Client: My target is a PEBP-like protein from Fusarium, possibly just one domain: MHPDVDKALALANKDSTTKLEVVFDGKVIPSGDKVQKNAAHATPQLNLINGEPGTYIAVSLDLDAPVVSLPFLSPIMHWIHPNLESHGVGILKENTPSLVDWLAPTPPPFSGPHRYMFVVYKQPSTWDNEQWKARFAKSMGVWKRTNWHLEKFTRKAGLEDPVAASYFYV

My starting nanobody, numbered sequentially along its chain: EVKLVESGGGLVQPGGSLRLSCAASGSSLRIIVMGWYRQTPGKQRDLVADILGSYMIVYGDSVKGRFTISRDNTKNTVYLQMNSLKPEDTAVYYCYGVDSGGEEYWGQGTQVTVSS

Folding the sequences together gives this model.
Amino acid sequence: MHPDVDKALALANKDSTTKLEVVFDGKVIPSGDKVQKNAAHATPQLNLINGEPGTYIAVSLDLDAPVVSLPFLSPIMHWIHPNLESHGVGILKENTPSLVDWLAPTPPPFSGPHRYMFVVYKQPSTWDNEQWKARFAKSMGVWKRTNWHLEKFTRKAGLEDPVAASYFYV
Amino acid sequence: EVKLVESGGGLVQPGGSLRLSCAASGSSLRIIVMGWYRQTPGKQRDLVADILGSYMIVYGDSVKGRFTISRDNTKNTVYLQMNSLKPEDTAVYYCYGVDSGGEEYWGQGTQVTVSS
């Protein structure tokens, strides 16, 4: 598995004061919970508990595609959202649209549940949203999302260690 | 060698419908992704829709709600039902496929023209 994915997953399992809450239609999904597919259809919102005020970037990945027993397409990128603003409390404010739109979970029926991981990073002051929009299509096709290299993204964007992470099963 | 053959393009009036199909032949490997891209002169190819297996579908923003991608049970043919066509849908439509070994394939394209 990719080292940056392993780092984010380890952070999601760590007991820390800074936590990421994933919210669908006003409902908080605790880390590690199993969620019905239709409950994760809408675009998520994020709450960063005990995080510093500032601007953040979120990424979401399916870690278990196509099937848990043989995840050779993993990770599949489901979402990239920059310019998420924290004022120290509450749902992160979306100052711009997502860079790559949320692709709702559709794990195949013959697989066990897939882990959908969310990770947030502090957004660097060097982030140029228009340049990044030119690199991505908001409706990125399914093949371009498979075997997605989180490390290449974090390196090119100048992202440091993840601030918080969470995952749920679908 | 895999070949992708498109059919169903043509001239249609605004508000009309067309159905594109694309058949893959010549591969012993399963084609795991199939889909459609389109291109107007001077622009890059844009995603119209693609499908992984029979369960994960992505649509381009400009076609959501109007176009439907489907794949038959043989999994070697993909269809694009295009409804409520607009002049801005005028483009060359390319079939796209990826086999289980990760090799990508493109069709030669079929012209769709939406004009009164």

Where does it sit?

Consultant: Against the target's helical Val142 and Trp143, and nearby loops bearing Leu73, Leu103 and Pro108. All structures and binding changes here are computed predictions, not observations. Each round modifies the running best and is compared with it.

Client: Are p.Ile32Asn in CDR1 and p.Ile51Phe, p.Leu52Phe and p.Tyr55Ala in CDR2 together expected to increase affinity?

Consultant: No, a large decrease is expected. Originally, binder Ile32 meets target Trp143, Leu52 meets Leu73 and Val142, and Tyr55 meets Pro108. The variant cannot be placed reliably, and no single substitution can be blamed.

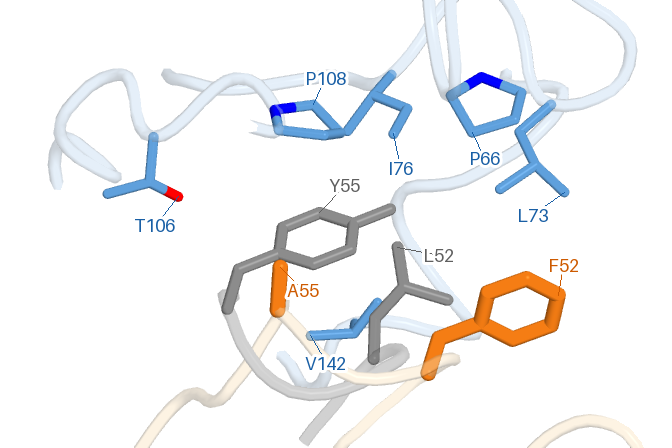
Binder p.Leu52Phe and p.Tyr55Ala near target Leu73, Pro108 and Val142, with old side chains gray, new ones orange and target residues blue. Each close-up shows one of several predicted models, with close polar atoms joined by dashes; the text goes by what most predictions agree on, which may be fewer bonds.

Client: Would I regret ordering p.Ile51Arg with p.Leu52Pro?

Consultant: Probably; predicted binding gets much worse, with no dependable pose. Binder Ile51 only grazes target Val142, but proline would shorten Leu52's hydrophobic reach and might distort CDR2.

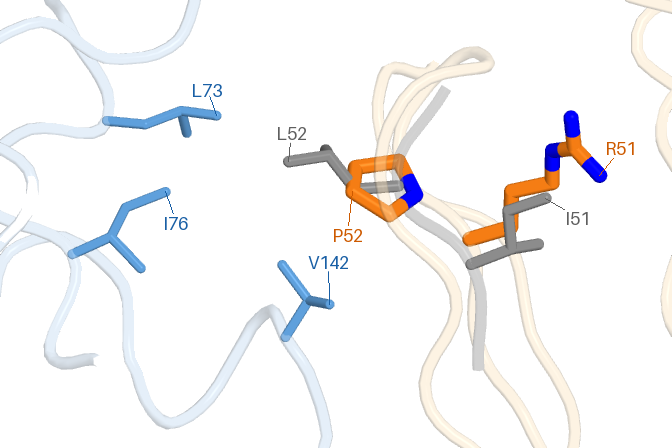
Binder p.Leu52Pro and p.Ile51Arg near target Leu73 and Val142.

Client: Would you expect CDR2's p.Val58Asn with CDR3's p.Gly102Lys to loosen the hold?

Consultant: No, the predicted hold is about unchanged. Binder Asn58 trades valine's contacts with target Gly141 and Val142 for a hydrogen bond to Met140's backbone. Lys102 reaches target Trp143 and Asn147, while binder Ile32 leaves Trp143. Gains and losses may cancel, and neither substitution is kept.

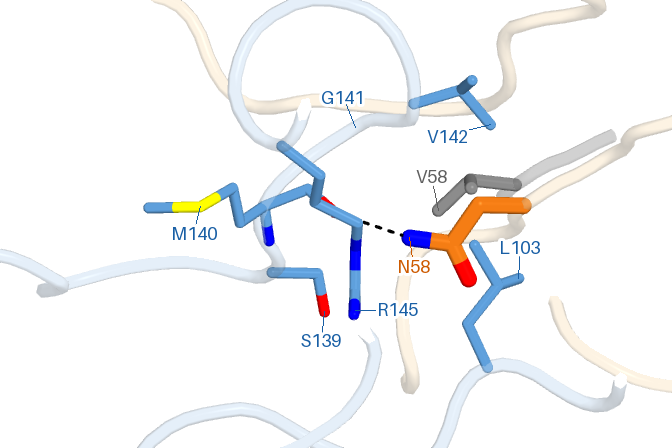
Binder p.Val58Asn near target Leu103, Met140 and Val142.

Client: Would p.Tyr55Pro with CDR3's p.Val98Met hurt the grip?

Consultant: Yes, modelled binding weakens sharply, and the pose becomes uncertain. Binder Tyr55 rests against target Pro108 and Val98 against Trp143; losing the aromatic ring or lengthening the valine could be responsible.

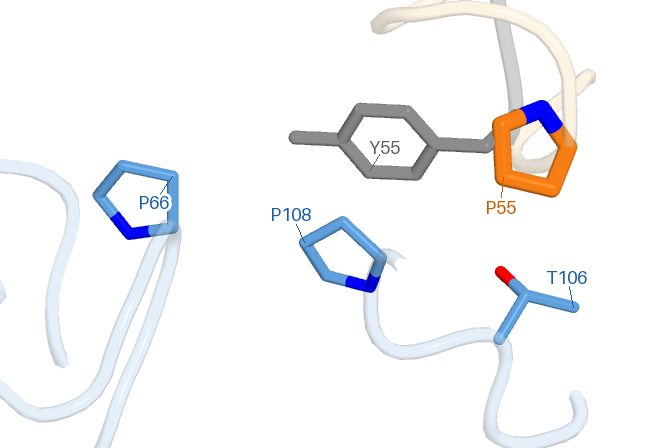
Binder p.Tyr55Pro near target Thr106 and Pro108.

Client: Is p.Gly102Pro alone expected to increase affinity?

Consultant: No, little change is expected. Proline lies against target Trp143, which glycine hardly reaches, but that contact brings no evident benefit. The starting design remains the running best.

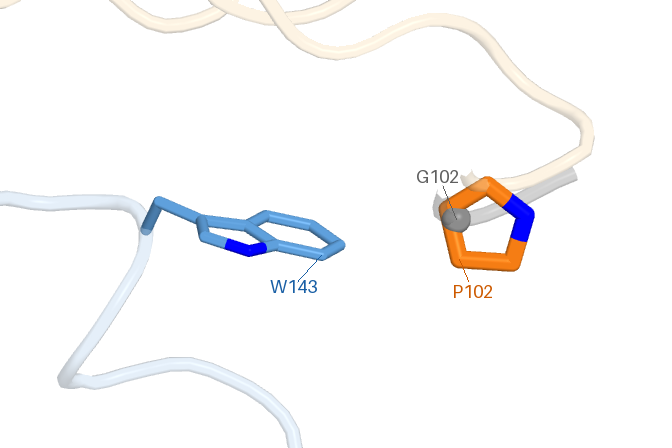
Binder p.Gly102Pro beside target Trp143.

Client: Would I regret ordering CDR2's p.Asp50Leu with CDR3's p.Tyr96Asp?

Consultant: Probably; predicted binding is far worse, without a trustworthy pose. Binder Asp50 hydrogen-bonds to target Val142's backbone, which leucine's side chain cannot do. Replacing Tyr96 also introduces a charge near target Trp143, so the cause is ambiguous.

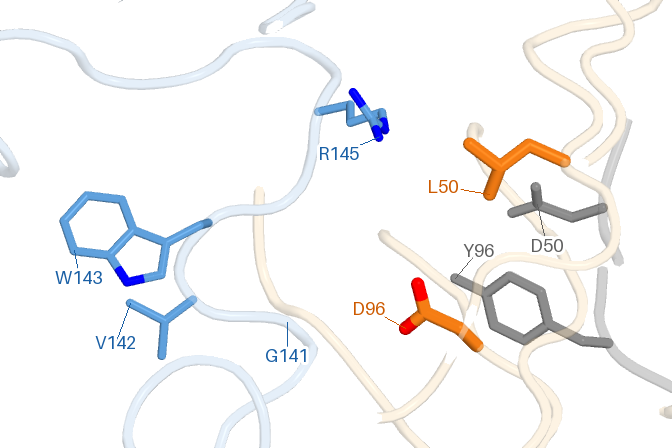
Binder p.Asp50Leu and p.Tyr96Asp near target Val142 and Trp143.

Client: Would you expect p.Leu52Ile with p.Val98Ile to loosen the hold?

Consultant: Yes, it loosens greatly in the prediction. Yet binder position 52 still meets target Leu73 and Val142, and 98 still meets Trp143. The contacts don't explain the loss.

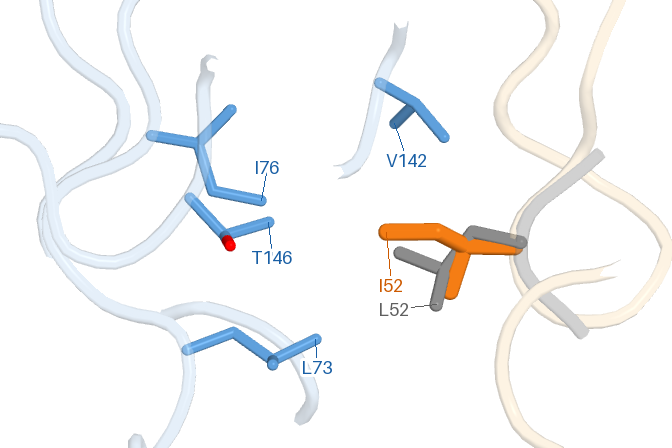
Binder p.Leu52Ile near target Leu73 and Val142.

Client: Would p.Tyr55His with p.Met56Gln, both in CDR2, hurt the grip?

Consultant: No, they are predicted to improve it. Binder His55 retains target Pro108 and adds hydrogen bonds to Thr106. Gln56 gives up methionine's contact with target Ile76, keeps Leu103 and Val142, and hydrogen-bonds to Thr106 and Ala104's backbone. Satisfying this loop's polar groups plausibly helps, though the credit is shared. This becomes the running best.

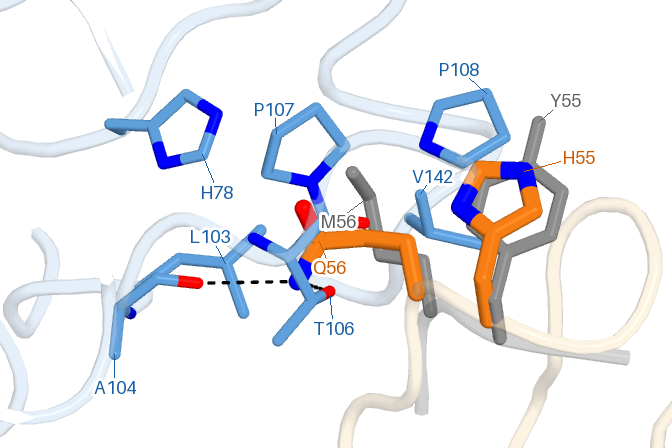
Binder p.Met56Gln and p.Tyr55His near target Ala104, Thr106 and Pro108.

Client: Are CDR1's p.Val33Leu, p.Asp50Asn, p.His55Gly and p.Tyr96Asn together expected to increase affinity?

Consultant: No, a large decrease is expected, with no reliable placement. In the running best, binder Val33 and Tyr96 contact target Trp143, Asp50 bonds to the Val142 and Trp143 backbone, and His55 meets Pro107 or nearby Pro108. With so much disturbed, the cause is unresolved.

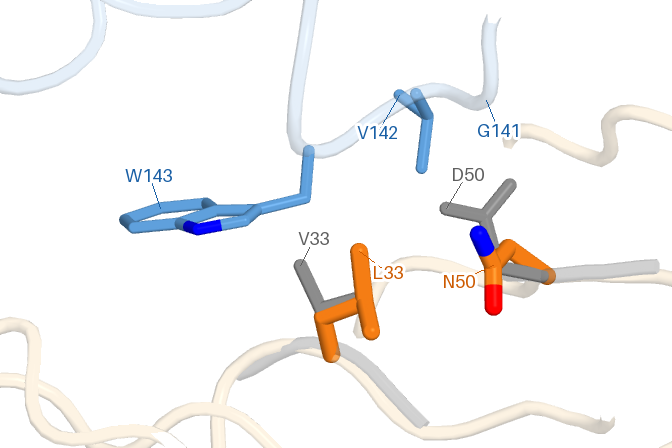
Binder p.Asp50Asn and p.Val33Leu, overlaid on the earlier design's pose, near target Val142 and Trp143.

Client: Would I regret ordering p.Val58Ala?

Consultant: No, it improves predicted binding and is carried forward. Binder Ala58 lets go of target Leu103 and Val142, keeping Gly141, while Gln56 gains a hydrogen bond to target Thr106's backbone and framework Asp61 one to Ser139. Perhaps the smaller side chain lets its neighbours settle better.

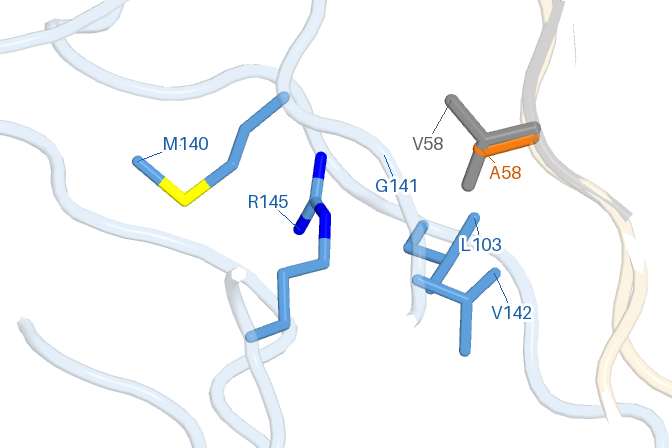
Binder p.Val58Ala near target Leu103, Gly141 and Val142.

Client: Would you expect p.His55Trp, CDR2's p.Ile57Lys, p.Tyr96Ile and p.Gly102Pro together to loosen the hold?

Consultant: No, the modelled hold tightens, giving a new running best. Binder Trp55 keeps the backbone bond to target Thr106 and contact with Pro107 and Pro108, and extends to Phe110. Lys57 stays peripheral, Ile96 makes no lasting contact, and Pro102 meets target Trp143. A broad ring suits prolines and phenylalanine, so Trp55 may contribute, but it isn't tested alone.

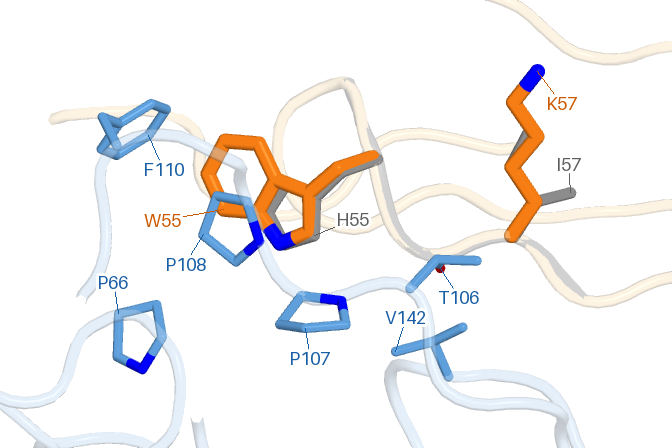
Binder p.His55Trp and p.Ile57Lys near target Pro107, Pro108 and Phe110.

Client: Would p.Leu52Val, CDR2's p.Tyr59Leu, p.Val98Met and p.Pro102Tyr together hurt the grip?

Consultant: Yes, predicted binding weakens greatly. The shorter binder Val52 loses target Leu73, Trp55 loses Phe110, and Glu104 loses its hydrogen bond to Trp143. Tyr102 swaps target Trp143 for Phe72 and Asn147, apparently without compensating. Positions 59 and 98 keep their partners.

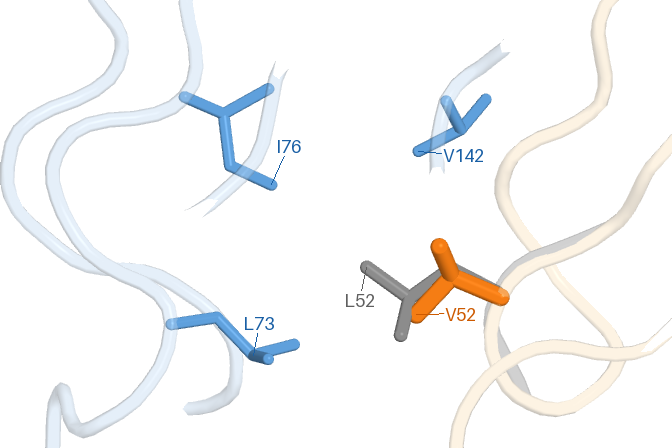
Binder p.Leu52Val near target Leu73 and Val142.

Client: Is p.Leu52Tyr alone expected to increase affinity?

Consultant: No, a large decrease is expected. Tyrosine keeps target Leu73 and reaches Pro66, but loses Val142. Every variant replacing binder Leu52 so far fares badly, suggesting that leucine's particular shape fits between Leu73 and Val142.

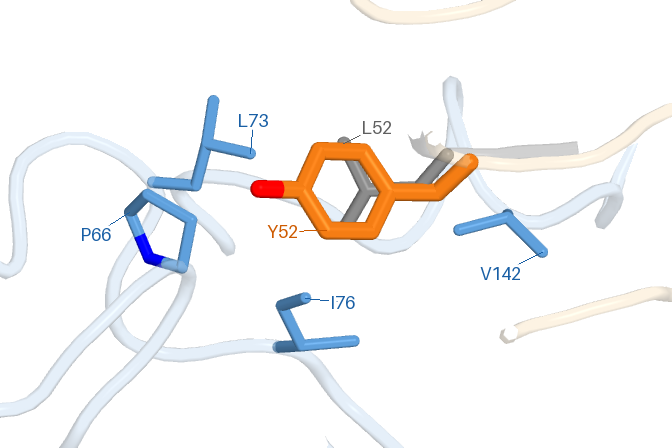
Binder p.Leu52Tyr near target Pro66, Leu73 and Val142.

Client: Would I regret ordering p.Trp55Ile with p.Tyr59Pro?

Consultant: Probably; computed binding gets much worse. Binder Ile55 touches target Thr106 and Pro108 but loses Pro107, Phe110 and the backbone hydrogen bond. Pro59 drops tyrosine's slight contact with target Ser139 and might also strain the binder's backbone.

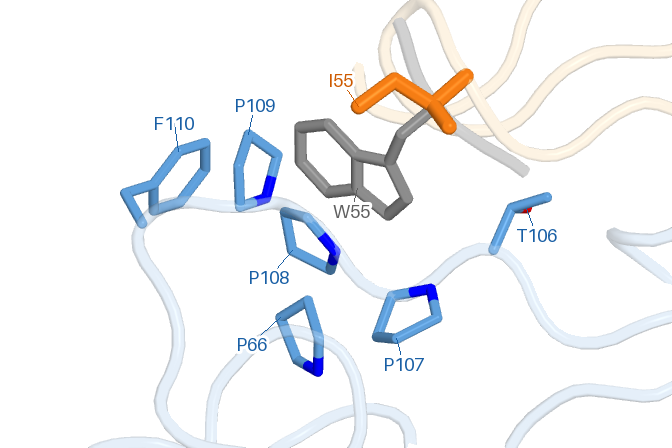
Binder p.Trp55Ile near target Pro107, Pro108 and Phe110.

Client: Would you expect p.Val98Ile alone to loosen the hold?

Consultant: No, the predicted hold is about the same, and valine stays. Either side chain meets target Trp143. Binder Glu104 loses its hydrogen bond there, while framework Lys64 gains one to target Ser139. This tolerance suggests p.Leu52Ile drives the earlier paired loss, although the background differs.

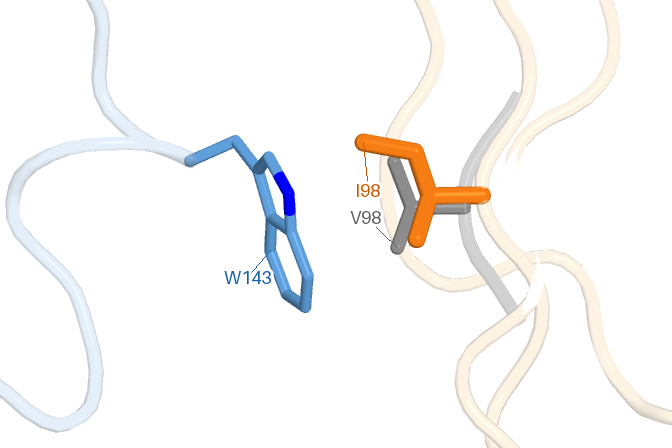
Binder p.Val98Ile beside target Trp143.

Client: Which design is best overall?

Consultant: The one carrying p.Tyr55Trp, p.Met56Gln, p.Ile57Lys, p.Val58Ala, p.Tyr96Ile and p.Gly102Pro. It is predicted to bind far better than the start, with a confidently modelled interface: EVKLVESGGGLVQPGGSLRLSCAASGSSLRIIVMGWYRQTPGKQRDLVADILGSWQKAYGDSVKGRFTISRDNTKNTVYLQMNSLKPEDTAVYYCIGVDSGPEEYWGQGTQVTVSS

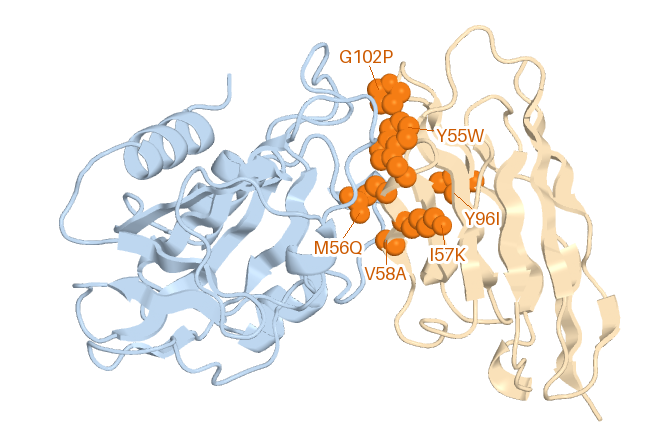
The final complex, with the target pale blue, the binder pale orange and side chains differing from the start as orange spheres.

Client: So what does this target want from a binder?

Consultant: The predictions favor a CDR2 that combines fitted hydrophobic contact with hydrogen bonds to the target's backbone. That means binder Leu52 between target Leu73 and Val142, Asp50 at the Val142 and Trp143 backbone, and polar Gln56 beside Ala104 and Thr106. They favor an aromatic ring at binder 55, tryptophan in the best design, over target Pro107, Pro108 and Phe110, and a small alanine at 58 against Gly141.

Around target Trp143, the best model places compact, nonpolar binder Val33, Val98 and Pro102, with Glu104 hydrogen-bonding to it. Salt bridges join binder Glu104 to target Lys144 and binder Lys64 to target Asp101, though neither is tested separately.

The predictions argue against replacing Leu52, even with similar residues. Replacing Asp50, removing the aromatic ring at 55 or putting methionine at 98 also looks risky, though those appear only alongside other substitutions.